Biochemist: The target is a bacterial HTH lysR-type domain-containing protein: MREFVMDLKVKWWLEKDGGLVLGKGRCMLLEAIDQQGSLREAARICGISYRAAWGKLRASEERLGEALAKSQPGKRGMKITPRARQLLKVFHSIDQKLEEATAAIVKKSLEE

The starting minibinder is: MKSLSYRVEISVVITDPGFEIIVEVEVTDDDGNTATLRKKRNVFDPGKLVDEVVKLAAEALREMIEEAK

Modelled complex:
Amino acid sequence: MREFVMDLKVKWWLEKDGGLVLGKGRCMLLEAIDQQGSLREAARICGISYRAAWGKLRASEERLGEALAKSQPGKRGMKITPRARQLLKVFHSIDQKLEEATAAIVKKSLEE
Amino acid sequence: MKSLSYRVEISVVITDPGFEIIVEVEVTDDDGNTATLRKKRNVFDPGKLVDEVVKLAAEALREMIEEAK
């Protein structure tokens, strides 16, 4: 058999009570907050409005029942929580392992 | 020669206690024909979540590729 072309797209997310808690977009937002220390700058990087970024963050926190980012008292800026950092590590681990496993499966199928 | 497109969607549901992993794999051919496979697994140990997600997704994808041949 000659070859056949294969395209693969993988998407995954965390949910609770029928609502999104975290997916790729919200993980990118949390990472941007971690890097910039500012929700406004993180929103800019993610290509969404400041208000949309607030809404997405608060929706995830409400569903999870835990804070993911906090304003710093007496200062401008925002900091992700240890819980958010833990969730980011889990998401990165899943992303990496999924990519490795799915790529290996596709490669093997192309070998006939 | 046949061109196939695969889409793997994975939902990890917090169920208190534990998690439910739902994997759906869809294959589409050049003519727009589709087939779908869905697998579920409950995981109670948070320390095993990452490995179980990857394992179930890989199992589902591998099975769909074999069925599409």

Structural biologist: All structures and effects here come from computational prediction, not measurement.

Biochemist: What does the first step, K2W+V54Y, do?

Structural biologist: Binder Lys2 grazes target Phe4 and Val5, while Val54, on the binder's helix, meets target Lys97 and Leu98. The pair is predicted to impair binding greatly. Trp2 gains backbone hydrogen bonds, but Tyr54 trades target Leu98 for Ala101. Its ring may fit poorly between the helices, though neither swap is isolated.

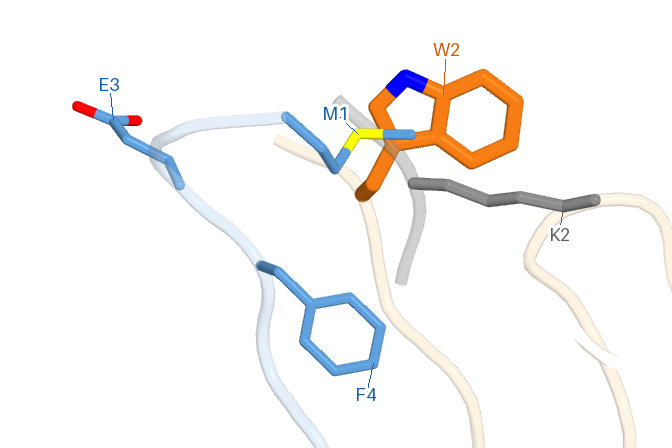
K2W beside target Met1, Glu3 and Phe4, with the old side chain gray, the new one orange and the target blue. Here and below, any dashes link polar atoms that lie close in one sampled model; some don't hold up in repeat predictions, and the text doesn't count them.

Biochemist: The start remains the parent, then. What about E9K+I14L+D51N?

Structural biologist: On the binder's first strand, Glu9 touches target Trp13, and Ile14 touches target Leu14 and Lys16. Helical Asp51 forms a salt bridge with target Lys97. Predicted binding stays about level, so the parent stands. The strand contacts persist and Asn51 hydrogen-bonds to Lys97, suggesting that bridge is dispensable.

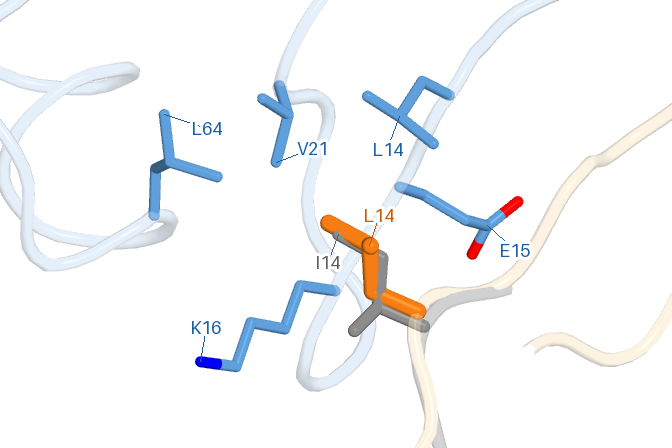
I14L near target Leu14, Glu15 and Lys16.

Biochemist: And M1F+R7F?

Structural biologist: Binder Met1 lies against target Glu3, and Arg7 skims target Lys9. Little change in binding is expected. Phe1 keeps its partner and Phe7 rests on target Lys9 and Lys11, but covering these flexible side chains apparently adds little.

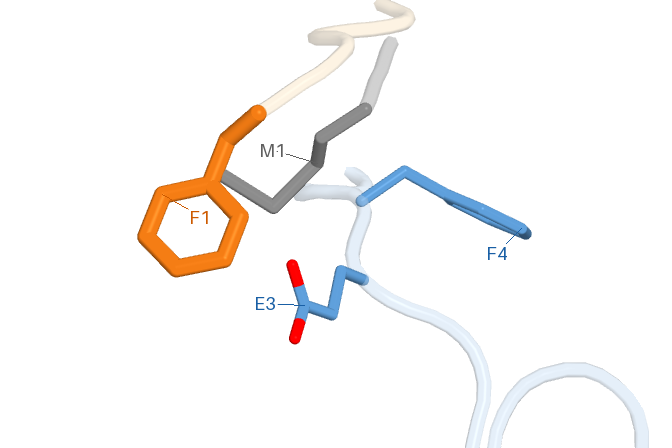
M1F beside target Glu3 and Phe4.

Biochemist: How does E9Q+I14S fare?

Structural biologist: These replace the binder side chains meeting target Trp13, Leu14 and Lys16, and are predicted to impair binding. Gln9 still touches Trp13. Ser14 keeps its backbone bond to target Glu15 but loses Leu14, so reduced hydrophobic contact is the likely cost.

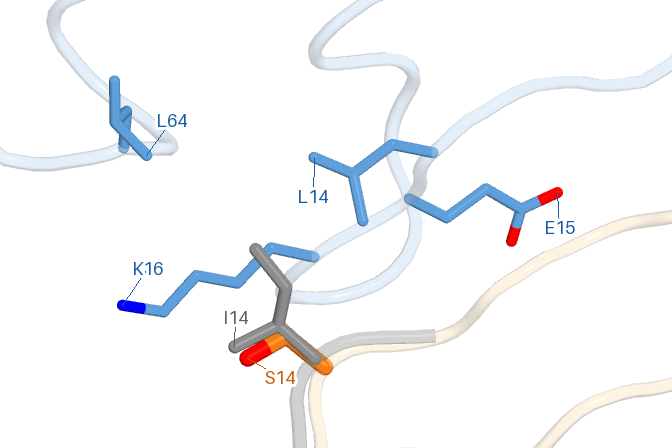
I14S with target Leu14, Glu15 and Lys16.

Biochemist: What happens with E9D+D16K?

Structural biologist: Binder Glu9 sits against target Trp13, and loop residue Asp16 pairs with target Lys16. The step is predicted to leave binding much the same. Asp9 retains its contact, while the new lysine faces a like charge. Perhaps this salt bridge is too exposed to water to matter much.

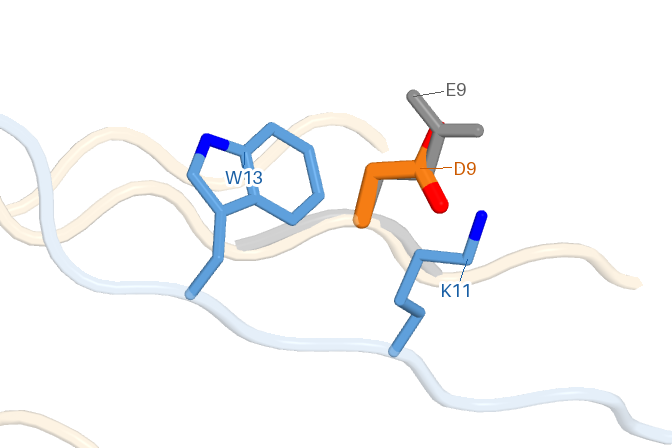
E9D near target Lys11 and Trp13.

Biochemist: What about S11A+R41K?

Structural biologist: Binder Ser11 touches target Trp13 and hydrogen-bonds to target Glu15; Arg41, on the third strand, has no lasting target contact. Together the swaps are predicted to improve binding, and both enter the parent. Ala11 keeps Trp13 without the hydrogen bond, and Lys41 stays off the interface. A methyl may suit the indole better than a hydroxyl does, but the contacts don't settle the cause.

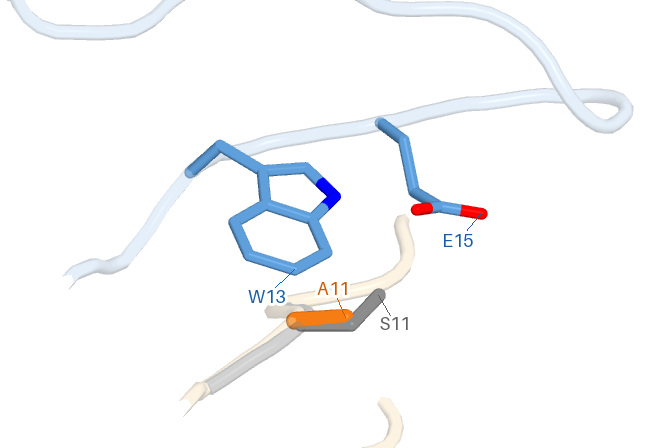
S11A beside target Trp13 and Glu15.

Biochemist: From that parent, what does S3T+A11V+I14K do?

Structural biologist: Binder Ser3 brushes target Val5, Ala11 meets Trp13, and Ile14 meets Leu14 and Lys16. This combination is predicted to impair binding. Thr3 changes little and Val11 adds target Glu15, but Lys14 loses target Leu14, and binder Asp16 loses its salt bridge. As with serine, position 14 seems to miss its branched hydrophobic side chain.

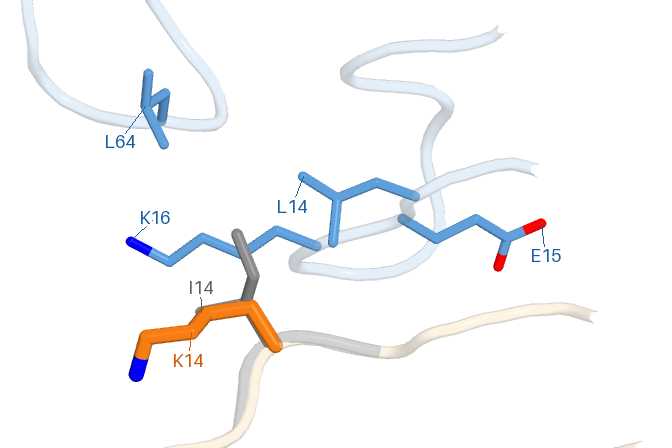
I14K near target Leu14, Glu15 and Lys16.

Biochemist: And V53S+I65W, on the binder's helix?

Structural biologist: Val53 contacts target Ile94, and Ile65 contacts target Met6 and Ser109. These swaps are predicted to impair binding severely. Ser53 loses its contact, while Trp65 adds target Phe4 and a hydrogen bond to Ser109. Lost hydrophobic packing, crowding by tryptophan, or both could be responsible.

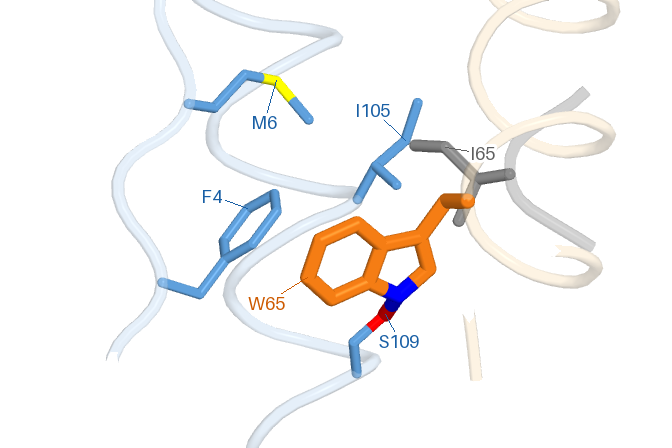
I65W among target Phe4, Met6, Ile105 and Ser109.

Biochemist: How about L4I+E9I+A58K?

Structural biologist: Binder Leu4 makes backbone bonds to target Val5 and Asp7, Glu9 touches Trp13, and Ala58 just reaches Ile105. The trio is predicted to impair binding. Yet Ile9 keeps its partner, Ile4 adds target Phe4 and Met6, and Lys58 meets target Ala101 and Ile105. A charge against that nonpolar patch may outweigh the added contact.

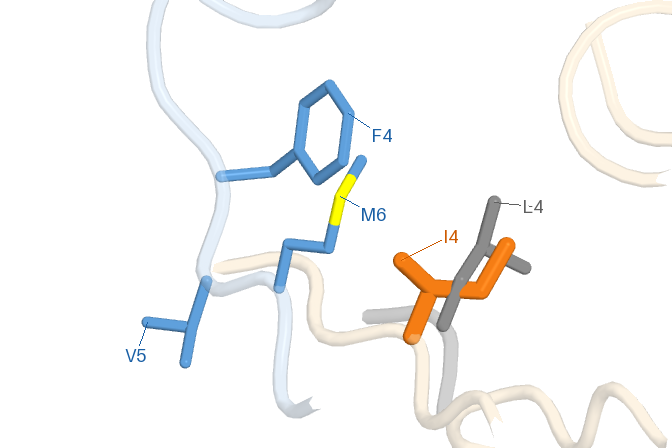
L4I with target Phe4, Val5 and Met6.

Biochemist: What comes of L4Y+E9W?

Structural biologist: Again, binder Leu4 pairs with the target backbone and Glu9 lies on target Trp13. Modelled binding hardly moves. Tyr4 loses the bond to target Val5, while Trp9 spans target Lys11 and Trp13. The effects may cancel, or both may be small.

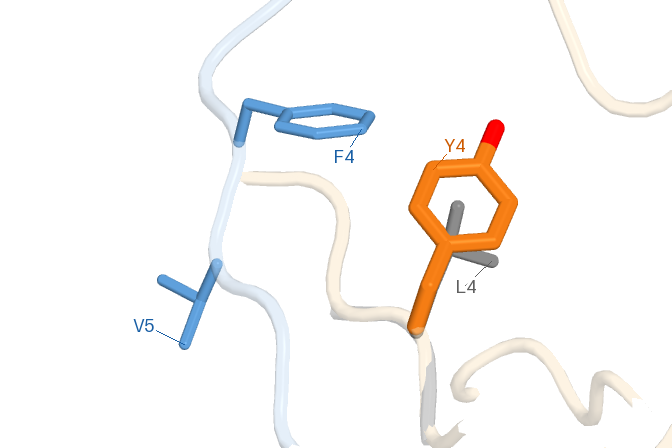
L4Y beside target Phe4 and Val5.

Biochemist: And S3A+V13P+I14L?

Structural biologist: Binder Ser3 grazes target Val5, Val13 touches Glu15, and Ile14 bonds to Glu15's backbone beside target Leu14 and Lys16. This step is predicted to impair binding sharply. The binder shifts, Ala3 and Pro13 disengage, and its Leu14 keeps only a glancing contact. Even binder Leu4 loses a backbone bond. Since I14L is tolerated in an earlier combination, proline is the likely culprit: it lacks an amide hydrogen and distorts strands.

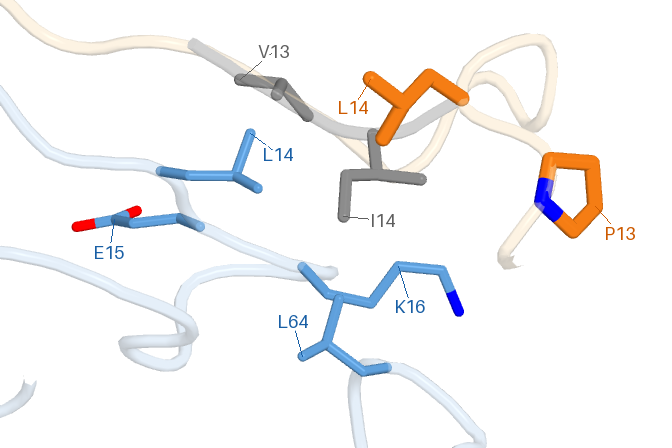
V13P+I14L near target Leu14, Glu15 and Lys16.

Biochemist: What does K2R+Y6F+V53I give?

Structural biologist: In this parent, Lys2 pairs with target Glu3 and Val5, Tyr6 touches target Met6, and Val53 touches target Ile94. The set is predicted to improve binding and becomes the parent. Arg2 and Phe6 preserve their contacts, although binder Arg2 nears the target's own Arg2. Ile53 also reaches target Leu98, and binder Leu4, Ile65 and Lys69 gain contacts. Fuller hydrophobic packing is plausible, but no single swap can take the credit.

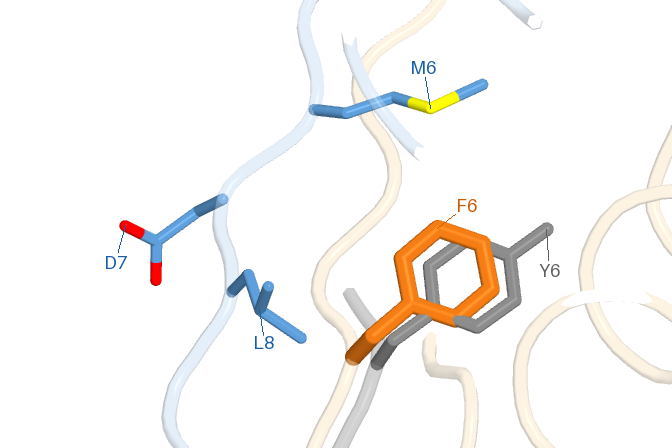
Y6F with target Met6, Asp7 and Leu8.

Biochemist: How does M1H+R62A+K69M compare with it?

Structural biologist: Binder Met1 covers target Glu3 through Val5, and Arg62 meets target Ile105. Lys69 touches target Phe4 and Met6 and bonds to Ser109's backbone. Binding is predicted to stay similar. His1 gains a hydrogen bond to Glu3 but leaves Phe4, Ala62 keeps Ile105, and Met69 keeps its nonpolar contacts without the bond. The binder's ends appear tolerant.

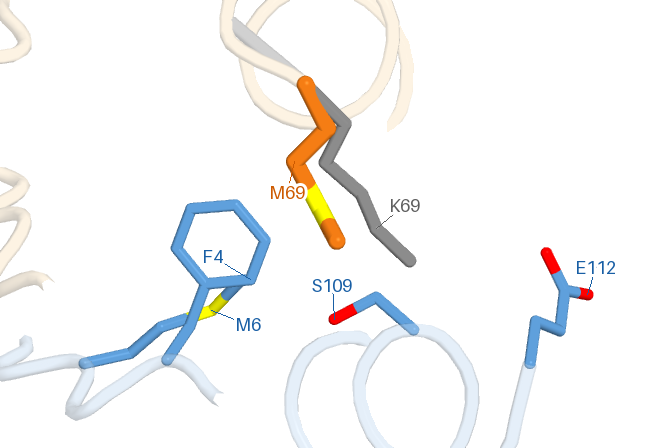
K69M near target Phe4, Met6 and Ser109.

Biochemist: What about R62Q+E66L?

Structural biologist: Binder Arg62 rests against target Ile105, and Glu66 sits near the similarly charged target Glu112. No real change in binding is predicted. Gln62 holds its contact and Leu66 has no stable partner, so any repulsion removed is probably weak.

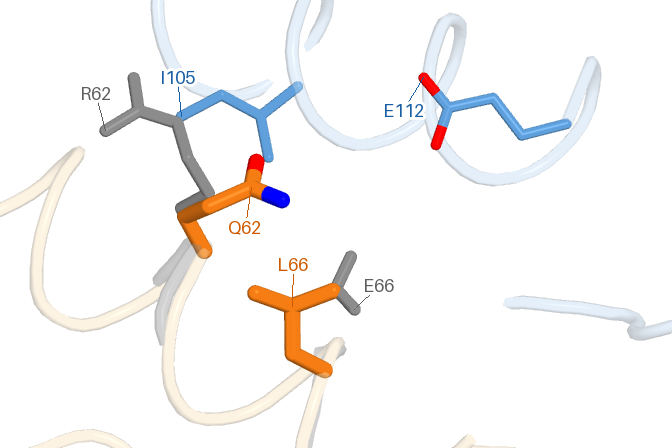
R62Q+E66L with target Ile105 and Glu112.

Biochemist: And V12N+D16Q?

Structural biologist: Binder Val12 nestles against target Trp12 and Leu14, and Asp16 bridges to target Lys16. The two swaps are predicted to impair binding heavily. Gln16 loses the bridge, while Asn12 keeps its neighbors and adds a hydrogen bond to target Trp13's backbone. Because the step containing D16K is neutral, burying a polar amide at position 12 is the likelier cause.

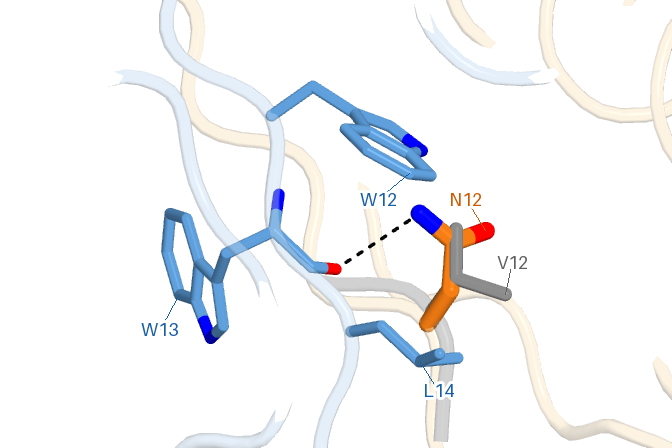
V12N beside target Trp12, Trp13 and Leu14.

Biochemist: What follows from R7E+K69M?

Structural biologist: Binder Arg7 skims target Lys9, and Lys69 meets target Phe4, Met6 and Ser109. Expected binding is essentially unchanged. Met69 touches the same residues without the hydrogen bond, and Glu7 seems too loosely engaged with Lys9 to profit from its opposite charge.

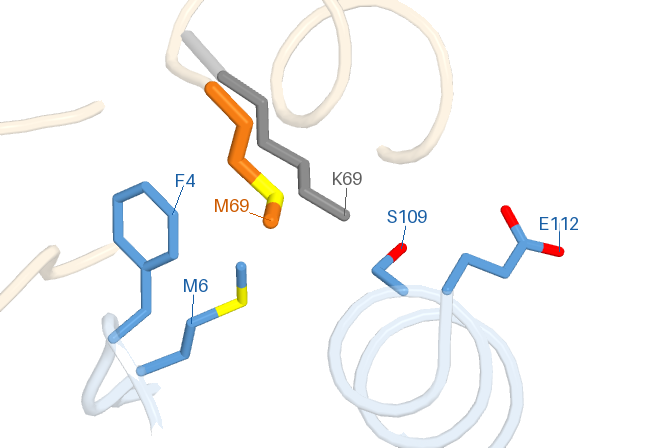
K69M among target Phe4, Met6, Ser109 and Glu112.

Biochemist: And R7S+R62Y?

Structural biologist: The binder's Arg7 brushes target Lys9 and its Arg62 lies on target Ile105. Predicted binding again holds steady. Ser7 and Tyr62 keep those same contacts, suggesting neither site needs arginine.

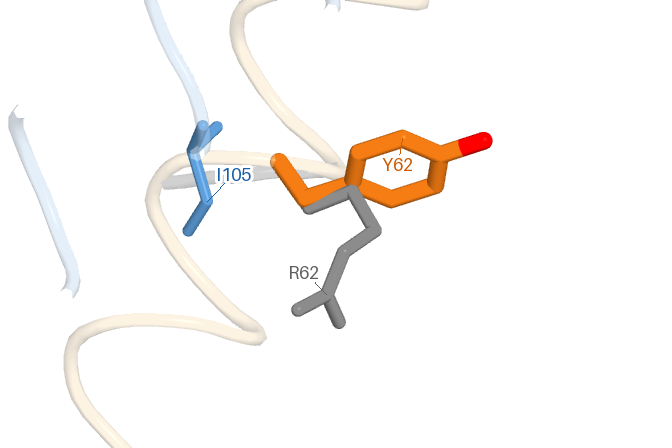
R62Y beside target Ile105.

Biochemist: Which design comes out best overall?

Structural biologist: The parent carrying K2R+Y6F+S11A+R41K+V53I, which has a confidently modelled interface and is predicted to improve binding over the start: MRSLSFRVEIAVVITDPGFEIIVEVEVTDDDGNTATLRKKKNVFDPGKLVDEIVKLAAEALREMIEEAK

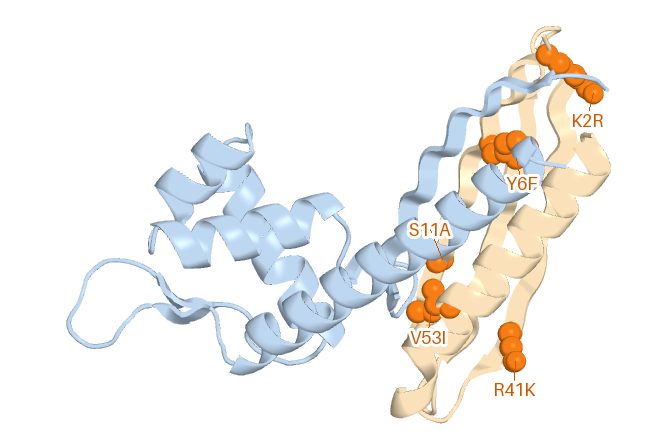
The final complex, with the target pale blue, the binder pale orange and side chains differing from the start as orange spheres.

Biochemist: So what does this target want from a binder?

Structural biologist: The predictions favor an unbroken strand pairing with the target backbone from Glu3 to Glu15. Along it, they favor hydrophobic side chains: binder Phe6 against target Met6, Ile10 and Val12 against target Trp12, and isoleucine or leucine at 14 against target Leu14. A small alanine fits at 11. The binder's helix supplies another nonpolar surface, with Ile53, Val54, Leu61 and Ile65 covering the target helix from Ile94 to Val106.

Binder positions 1, 7, 9 and 62 accept varied chemistry, and the salt bridges seem optional. Because the swaps come in groups, the cautions are inferences: avoid proline in the pairing strand, polar residues at 12, 14 and 53, a charge at 58, and bulky aromatics at 54 and 65.